Sequence changes in a minibinder against RuvA

The target is Synechococcus RuvA, a subunit of the Holliday junction branch migration complex. Its site is mostly helical, with hydrophobic patches bordered by charged side chains.

Target sequence: MIGWLEGEVRQLWQRGARQGVLLVCHGVGYEVVLHQRLHGHVRGLPQRSDGPRQLALFTHLQVREDGWLLFGFETDAERELFRELISVSGIGPQLALGLLGFFPLPELVQALVQADLKRLSQAPGVGRRSAERLAVELRRKLAERFGSVEEVALMDAAPLPTGALRQDVELTLTALGYEPGEVHQALAAVAVDQDAESPEARPEDWIRGCLRWLACRQQGHG

Starting 66-residue minibinder: MTARQRELIWKIRTLERIIRSLTRMYEAVKARGPSRENSEDAFFLWILIVVLSRARDAYRAELARQ

Folding the sequences together gives this model.
Amino acid sequence: MIGWLEGEVRQLWQRGARQGVLLVCHGVGYEVVLHQRLHGHVRGLPQRSDGPRQLALFTHLQVREDGWLLFGFETDAERELFRELISVSGIGPQLALGLLGFFPLPELVQALVQADLKRLSQAPGVGRRSAERLAVELRRKLAERFGSVEEVALMDAAPLPTGALRQDVELTLTALGYEPGEVHQALAAVAVDQDAESPEARPEDWIRGCLRWLACRQQGHG
Amino acid sequence: MTARQRELIWKIRTLERIIRSLTRMYEAVKARGPSRENSEDAFFLWILIVVLSRARDAYRAELARQ
């Protein structure tokens, strides 16, 4: 609904574990909740000589019976991760903001994809079971969404020799945090279903198949 | 040049190629315009690019220490 706001920083506020900004957009003041790192960034914005500090936020509106909450993010990627985190059963906005406020975004994404439960649990309020649930669900969504992306022109995608294709996929899955045994099983499963000798075979298609297989296995196939 | 150095160079170049391909897919999805589905698809492509880029950078750092 409200997906983006741009306006004047009128006030920074903090109320217990929540903090945010009063952002005035065309005469309307919005109370926007921010994670800790973004709140600190806004506080550090340099004073302008020609008027109040300006701020633009990607926003998420949460509507509840007991009121409305507006959450603000510096980038679309932060907001999208927030939406994915709160979609996980037992994960609320406070825990999601805690993660985004504790880790730089690239570090959080890597820890989730690689299922680094020990690192994720360093964030306040995040236990091992919550960390595991988050990693499992993010990997499942990754496989689902990457599998649904329509193929577009891949300008550098020259055909690869069959052995090079396998090695490329192995390296990629290892970089995503899968164990050698998982990688070998996924490759074997995808090889049965795909024509690896096709001159149009590409690493991306194999990676999709492997990720989908690995996600389905976690849901009870193995 | 050692066997490990050759292996690291191969890994770096391979990840660079895959990252370029994923980046083009990301740009194509972004060019479709703003929608919930396009934003979500672009987001998961961005996740892949970030994680693979960090792995590539780790191999680059190891190579530099050789």

All structures and effects on binding here are computed, not measured. Mutations are always in the binder, and each mutant is compared with the parent sequence, the best design so far.

1. Is p.Pro34Gly with p.Trp46Arg worth synthesizing for tighter binding? Loop residue Pro34 has no stable contact; Trp46, in helix 2, rests against target Ala77, Leu105 and Val109. Result: No, predicted binding is far worse. No reliable complex emerges, perhaps because a charge enters a hydrophobic patch or glycine loosens the loop.

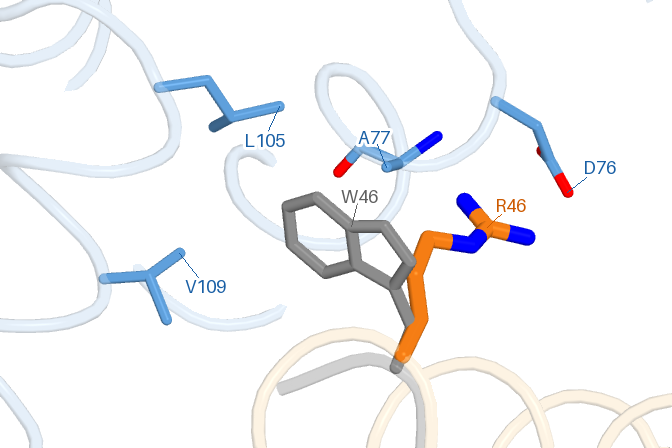
p.Trp46Arg overlaid on the parent pose (old side chain gray, new orange), with target Ala77, Leu105 and Val109 in blue. Here and below, any dashes link polar atoms that lie close in one sampled model; the text follows the consensus of the predictions, so the two can differ.

2. Does p.Phe43Leu with p.Arg54Gln help, hurt or change nothing? In helix 2, Phe43 touches target Ala77, Glu80, Leu81 and Glu84; Arg54 touches Pro106 and Glu107 and hydrogen-bonds to Gln110. Result: It hurts predicted binding. Leu43 keeps only Glu80 and Leu81, while Gln54 touches Gln110 and hydrogen-bonds to the Pro106 backbone. The smaller side chains probably cover less surface.

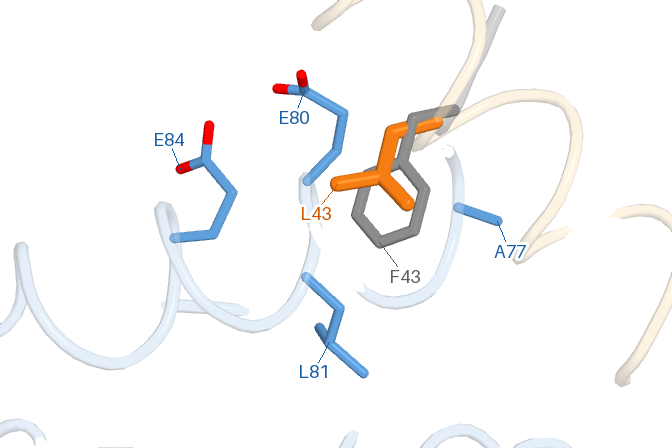
p.Phe43Leu beside target Ala77, Glu80, Leu81 and Glu84.

3. Would p.Arg17Asn, p.Asp41Gln, p.Trp46Phe and p.Val51Phe strengthen the grip? Arg17 and Asp41 form salt bridges with target Asp168 and Arg145, respectively; Trp46 covers the Leu105 patch, and Val51 meets Val109, Val113 and Leu176. Result: No, the modelled grip is far weaker. Placement becomes uncertain, possibly through crowding by Phe51 and loss of the charge pairs.

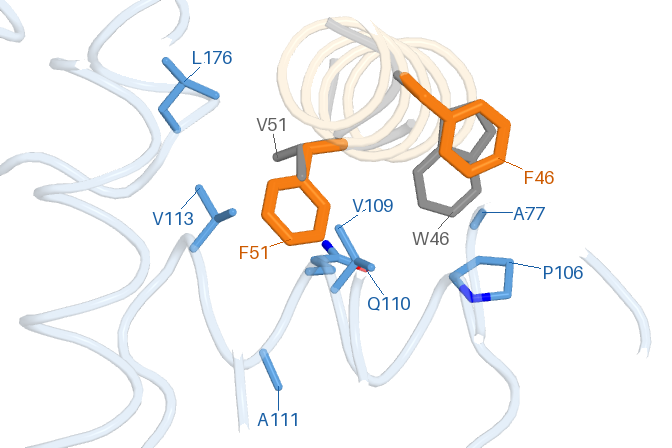
p.Val51Phe and p.Trp46Phe overlaid on the parent pose near target Ala77, Val109, Val113 and Leu176.

4. Do p.Phe44Ile, p.Val50Asp, p.Val51Ile and p.Arg54Gln improve binding? Phe44 nestles among target Glu84, Leu138, Lys141, Leu142 and Arg145; Val50, Val51 and Arg54 line the target helix from Pro106 to Val113. Result: No, computed binding is far worse. There is no dependable pose. Removing the ring and charging position 50 may both disrupt packing.

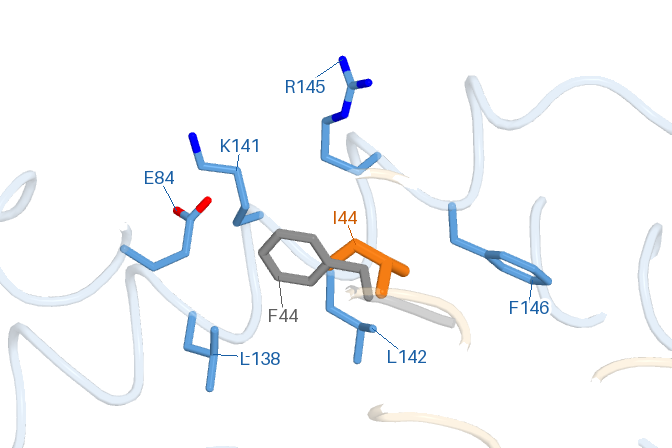
p.Phe44Ile among target Leu138, Lys141, Leu142 and Arg145.

5. Could p.Arg36Asn, p.Leu45Val, p.Leu48Ile and p.Val50Met tighten the hold? Along helix 2, Arg36 pairs with target Glu80, Leu45 touches Phe146 and Val149, Leu48 meets Leu142, Phe146 and Leu176, and Val50 touches Pro106. Result: No, a far looser hold is predicted. The complex is unresolved; side-chain shape may matter alongside hydrophobicity, though the salt bridge is also removed.

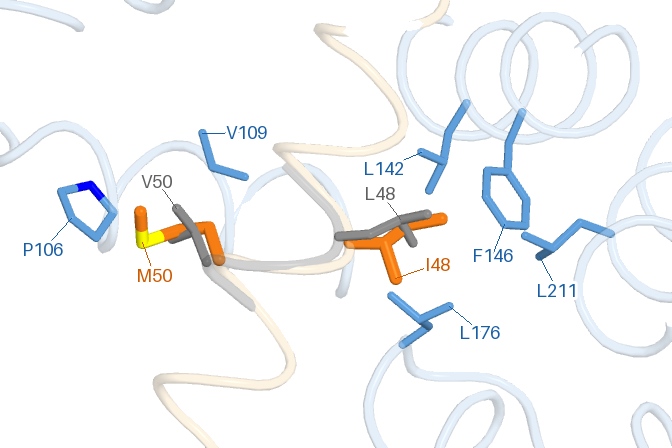
p.Leu48Ile and p.Val50Met near target Pro106, Leu142, Phe146 and Leu176.

6. Is p.Phe43Leu with p.Leu52Tyr worth making? Phe43 lies along the target helix from Ala77 to Glu84; Leu52 touches Thr172 and Leu176. Result: No, it is expected to bind worse. Tyr52 adds Ala175, but Leu43 again loses Glu84, and binder Ser21, Leu22 and Ala28 lose contacts. Leu43 is a recurring suspect, though never tested alone.

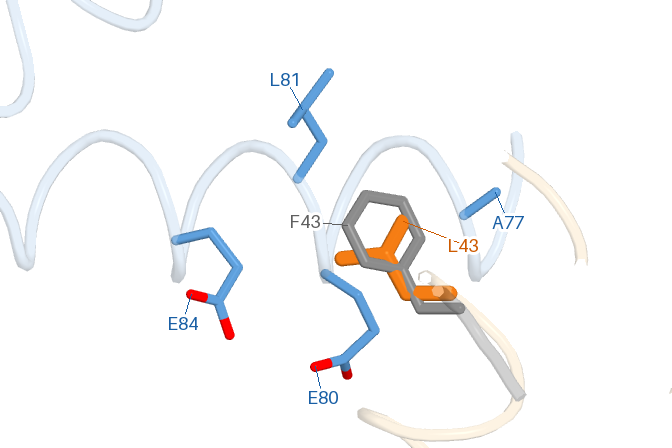
p.Phe43Leu with target Ala77, Glu80, Leu81 and Glu84.

7. How do p.Lys11Asn, p.Met25Gln, p.Glu40Asp and p.Leu52Gln rate? Lys11 touches target Leu171, Met25 touches Phe146, Glu40 pairs with Lys141, and Leu52 meets Thr172 and Leu176. Result: They hurt predicted binding greatly. No convincing pose remains, plausibly because polar glutamines suit the hydrophobic contacts poorly.

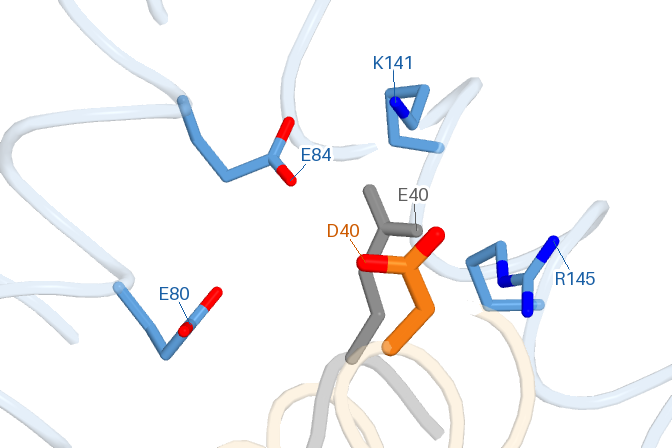
p.Glu40Asp overlaid on the parent pose near target Glu84, Lys141 and Arg145.

8. Would p.Arg32Asn with p.Ala55Met strengthen the grip? Arg32, in helix 1, grazes target Glu150 and Val152; Ala55, in helix 2, grazes Ala175. Result: No, the computed grip weakens sharply. Asn32 has no lasting contact. Met55 reaches Leu171 and Ala175, but binder Trp10, Lys11 and Thr14 all lose Leu171, suggesting that methionine displaces helix 1.

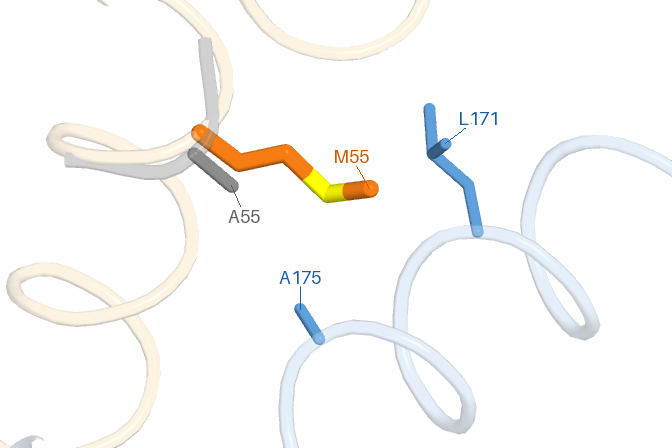
p.Ala55Met beside target Leu171 and Ala175.

9. Do p.Trp10Arg, p.Glu40Arg, p.Trp46Tyr and p.Leu48Met improve binding? Trp10 touches target Gln167 and Leu171, Glu40 pairs with Lys141, and Trp46 and Leu48 cover the Leu105 and Leu142 patches. Result: No, predicted binding stays about the same, and the parent sequence stands. Arg10 only brushes Gln167, and Arg40 sits against like-charged Arg145. Tyr46 keeps Ala77 and Leu105, and Met48 keeps leucine's partners, which may explain the tolerance.

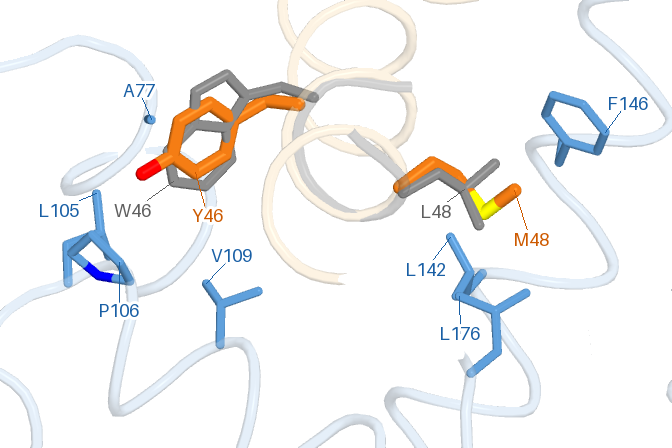
p.Leu48Met and p.Trp46Tyr near target Ala77, Leu105, Leu142 and Phe146.

10. Could p.Arg24Asn with p.Glu40Asp tighten the hold? Arg24, in helix 1, forms a salt bridge with target Asp156, as Glu40 does with Lys141. Result: No, the modelled hold is far looser. The binder cannot be placed reliably. Shorter side chains may miss their partners, but the previous mutant tolerates losing the Lys141 bridge, so the cause is unclear.

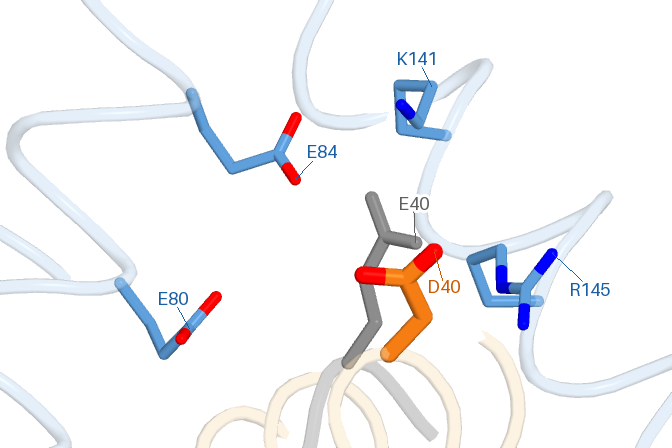
p.Glu40Asp superimposed on the parent pose beside target Glu84, Lys141 and Arg145.

11. Is a mutant with p.Arg32Lys, p.Ser39Arg, p.Glu40Gln and p.Asp41Thr worth synthesizing? Arg32 and Ser39 skim target Glu150 and Glu80, respectively; Glu40 pairs with Lys141 but lies near like-charged Glu84; Asp41 pairs with Arg145. Result: Yes, likely so: predicted binding improves, and this becomes the parent sequence. Lys32 forms a salt bridge with Glu150, and Arg39 with Glu80, despite nearby Arg83. Thr41 hydrogen-bonds to Arg145 and Ser148. Gln40 makes only light contact but may relieve repulsion from Glu84. No single mutation can be credited.

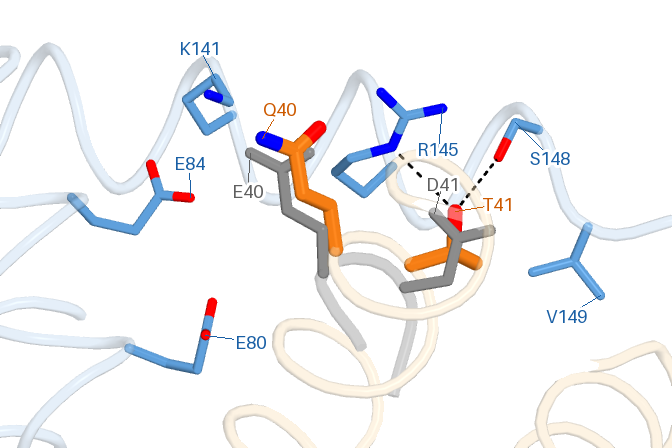
p.Asp41Thr and p.Glu40Gln near target Glu84, Lys141, Arg145 and Ser148.

12. Do p.Lys11Arg, p.Glu37Gln, p.Gln40Arg and p.Leu45Glu help, hurt or change nothing? Lys11 touches target Leu171, Glu37 and Gln40 brush Arg145, and Leu45 meets Phe146 and Val149. Result: They hurt computed binding badly. Arg11 and Gln37 keep similar contacts, and Arg40 pairs with Glu84 near like-charged Lys141 and Arg145. Glu45 disengages, and binder Met25 also loses Phe146. Charge at this hydrophobic patch is a likely contributor.

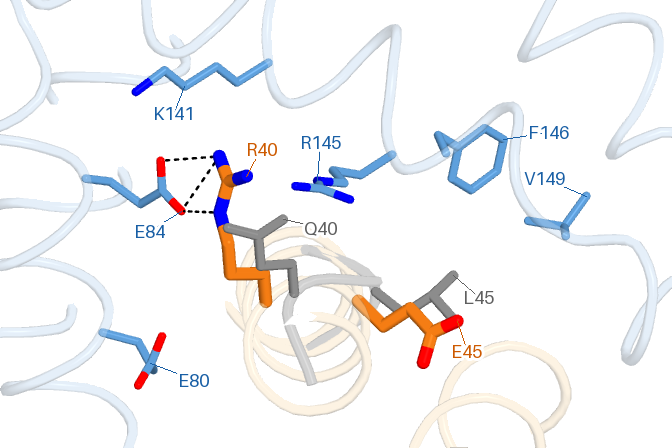
p.Gln40Arg and p.Leu45Glu near target Glu84, Arg145, Phe146 and Val149.

13. Would p.Trp10Tyr, p.Thr14Asn, p.Phe44Asp and p.Leu45Asp strengthen the grip? Trp10 and Thr14 share target Leu171; Phe44 lies against Leu138 and Leu142, and Leu45 against Phe146. Result: No, the predicted grip is much weaker. No trustworthy pose appears, probably in part because burying aspartates against nonpolar residues is costly.

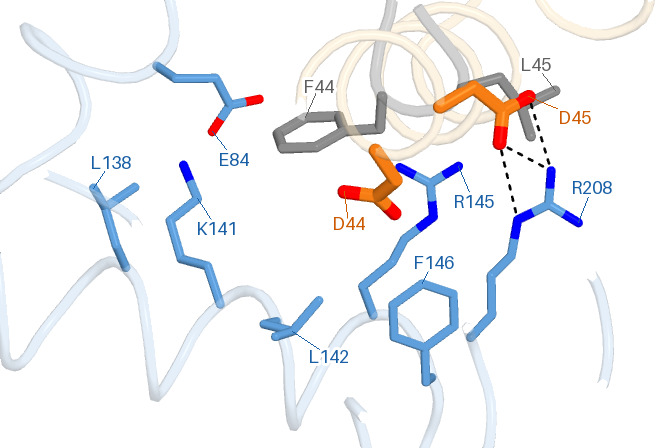
p.Phe44Asp and p.Leu45Asp near target Leu138, Leu142 and Phe146.

14. Does p.Ile18Arg with p.Ile47Met improve binding? Ile18, in helix 1, touches target Pro203; Ile47, in helix 2, touches Val109. Result: Yes, predicted binding goes up, and both mutations join the parent sequence. Arg18 keeps Pro203 and forms salt bridges with Asp168 and Glu204, while Met47 adds Val113. Binder Gln40 gains a hydrogen bond to target Glu84. Charge pairing and fuller packing may both contribute.

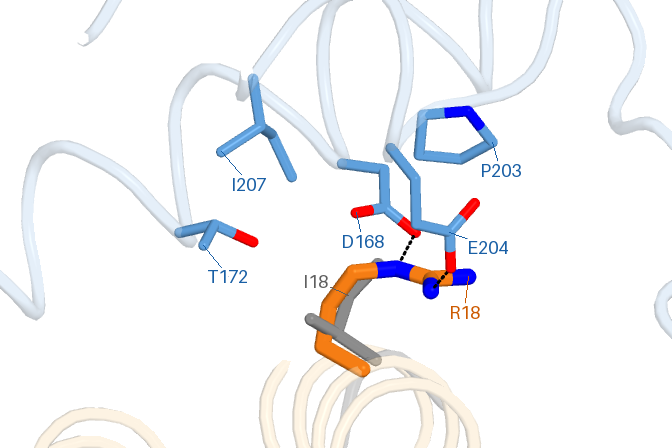
p.Ile18Arg beside target Asp168, Pro203 and Glu204.

15. Could p.Leu15Thr, p.Arg18Ser, p.Leu22Lys and p.Trp46Arg tighten the hold? Leu15 touches target Leu171, Arg18 bridges Asp168 and Glu204, Leu22 meets Phe146, and Trp46 covers the Leu105 patch. Result: No, a far looser hold is expected. The pose is undetermined, plausibly because salt bridges vanish while hydrophobic contacts turn polar or charged.

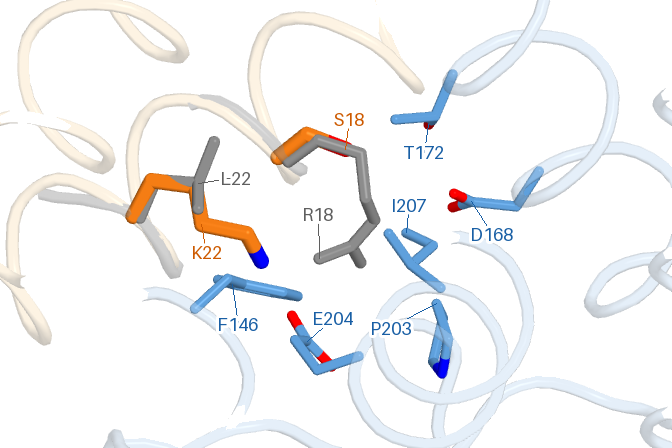
p.Arg18Ser and p.Leu22Lys overlaid on the parent pose near target Phe146, Asp168 and Glu204.

16. Is p.Arg39Met with p.Val50Arg worth making? Arg39 now lies near positively charged target Arg79 and Arg83; Val50 touches Pro106 and Val109. Result: No, modelled binding is far worse. No credible complex emerges. A bulky charge at position 50 may outweigh any repulsion relieved at 39.

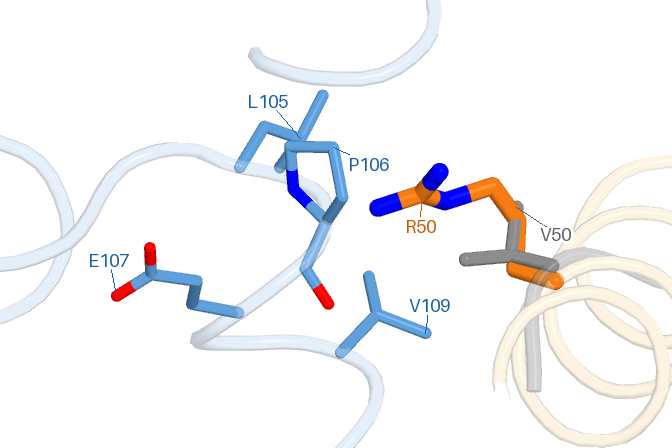
p.Val50Arg overlaid on the parent pose near target Pro106 and Val109.

The best design is mutant 14, predicted to bind far better than the start. It carries p.Ile18Arg, p.Arg32Lys, p.Ser39Arg, p.Glu40Gln, p.Asp41Thr and p.Ile47Met.

Final sequence: MTARQRELIWKIRTLERRIRSLTRMYEAVKAKGPSRENRQTAFFLWMLIVVLSRARDAYRAELARQ

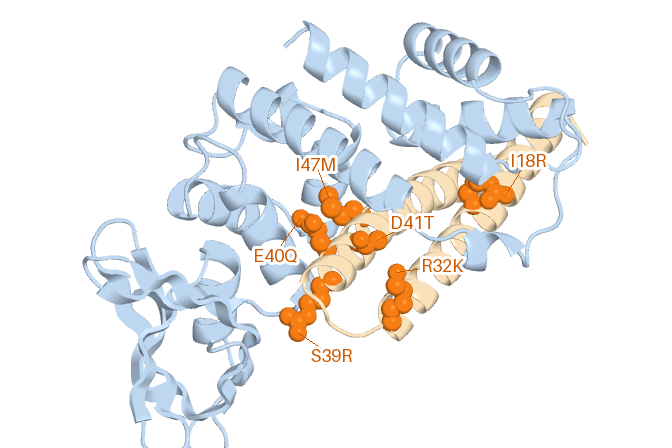
The final complex, with the target pale blue, the binder pale orange and changed side chains as orange spheres.

The predictions favor a hydrophobic face on binder helix 2. Aromatic Phe43, Phe44 and Trp46 cover target Leu81, Leu142 and Leu105, respectively, while nonpolar Leu45, Met47, Leu48, Val50, Val51 and Leu52 fill the surface around target Val109, Phe146 and Leu176. Helix 1 adds Trp10, Lys11, Thr14 and Leu15 against target Leu171, and Leu22 and Met25 against Phe146.

At the rim, they favor binder Arg18 between target Asp168 and Glu204, with neutral hydrogen-bonding residues at 40 and 41. They disfavor charges at binder positions 44, 45, 46 and 50, leucine at 43, aspartate at 40 and bulk at 55. Because every mutant combines mutations, each of these preferences remains an inference.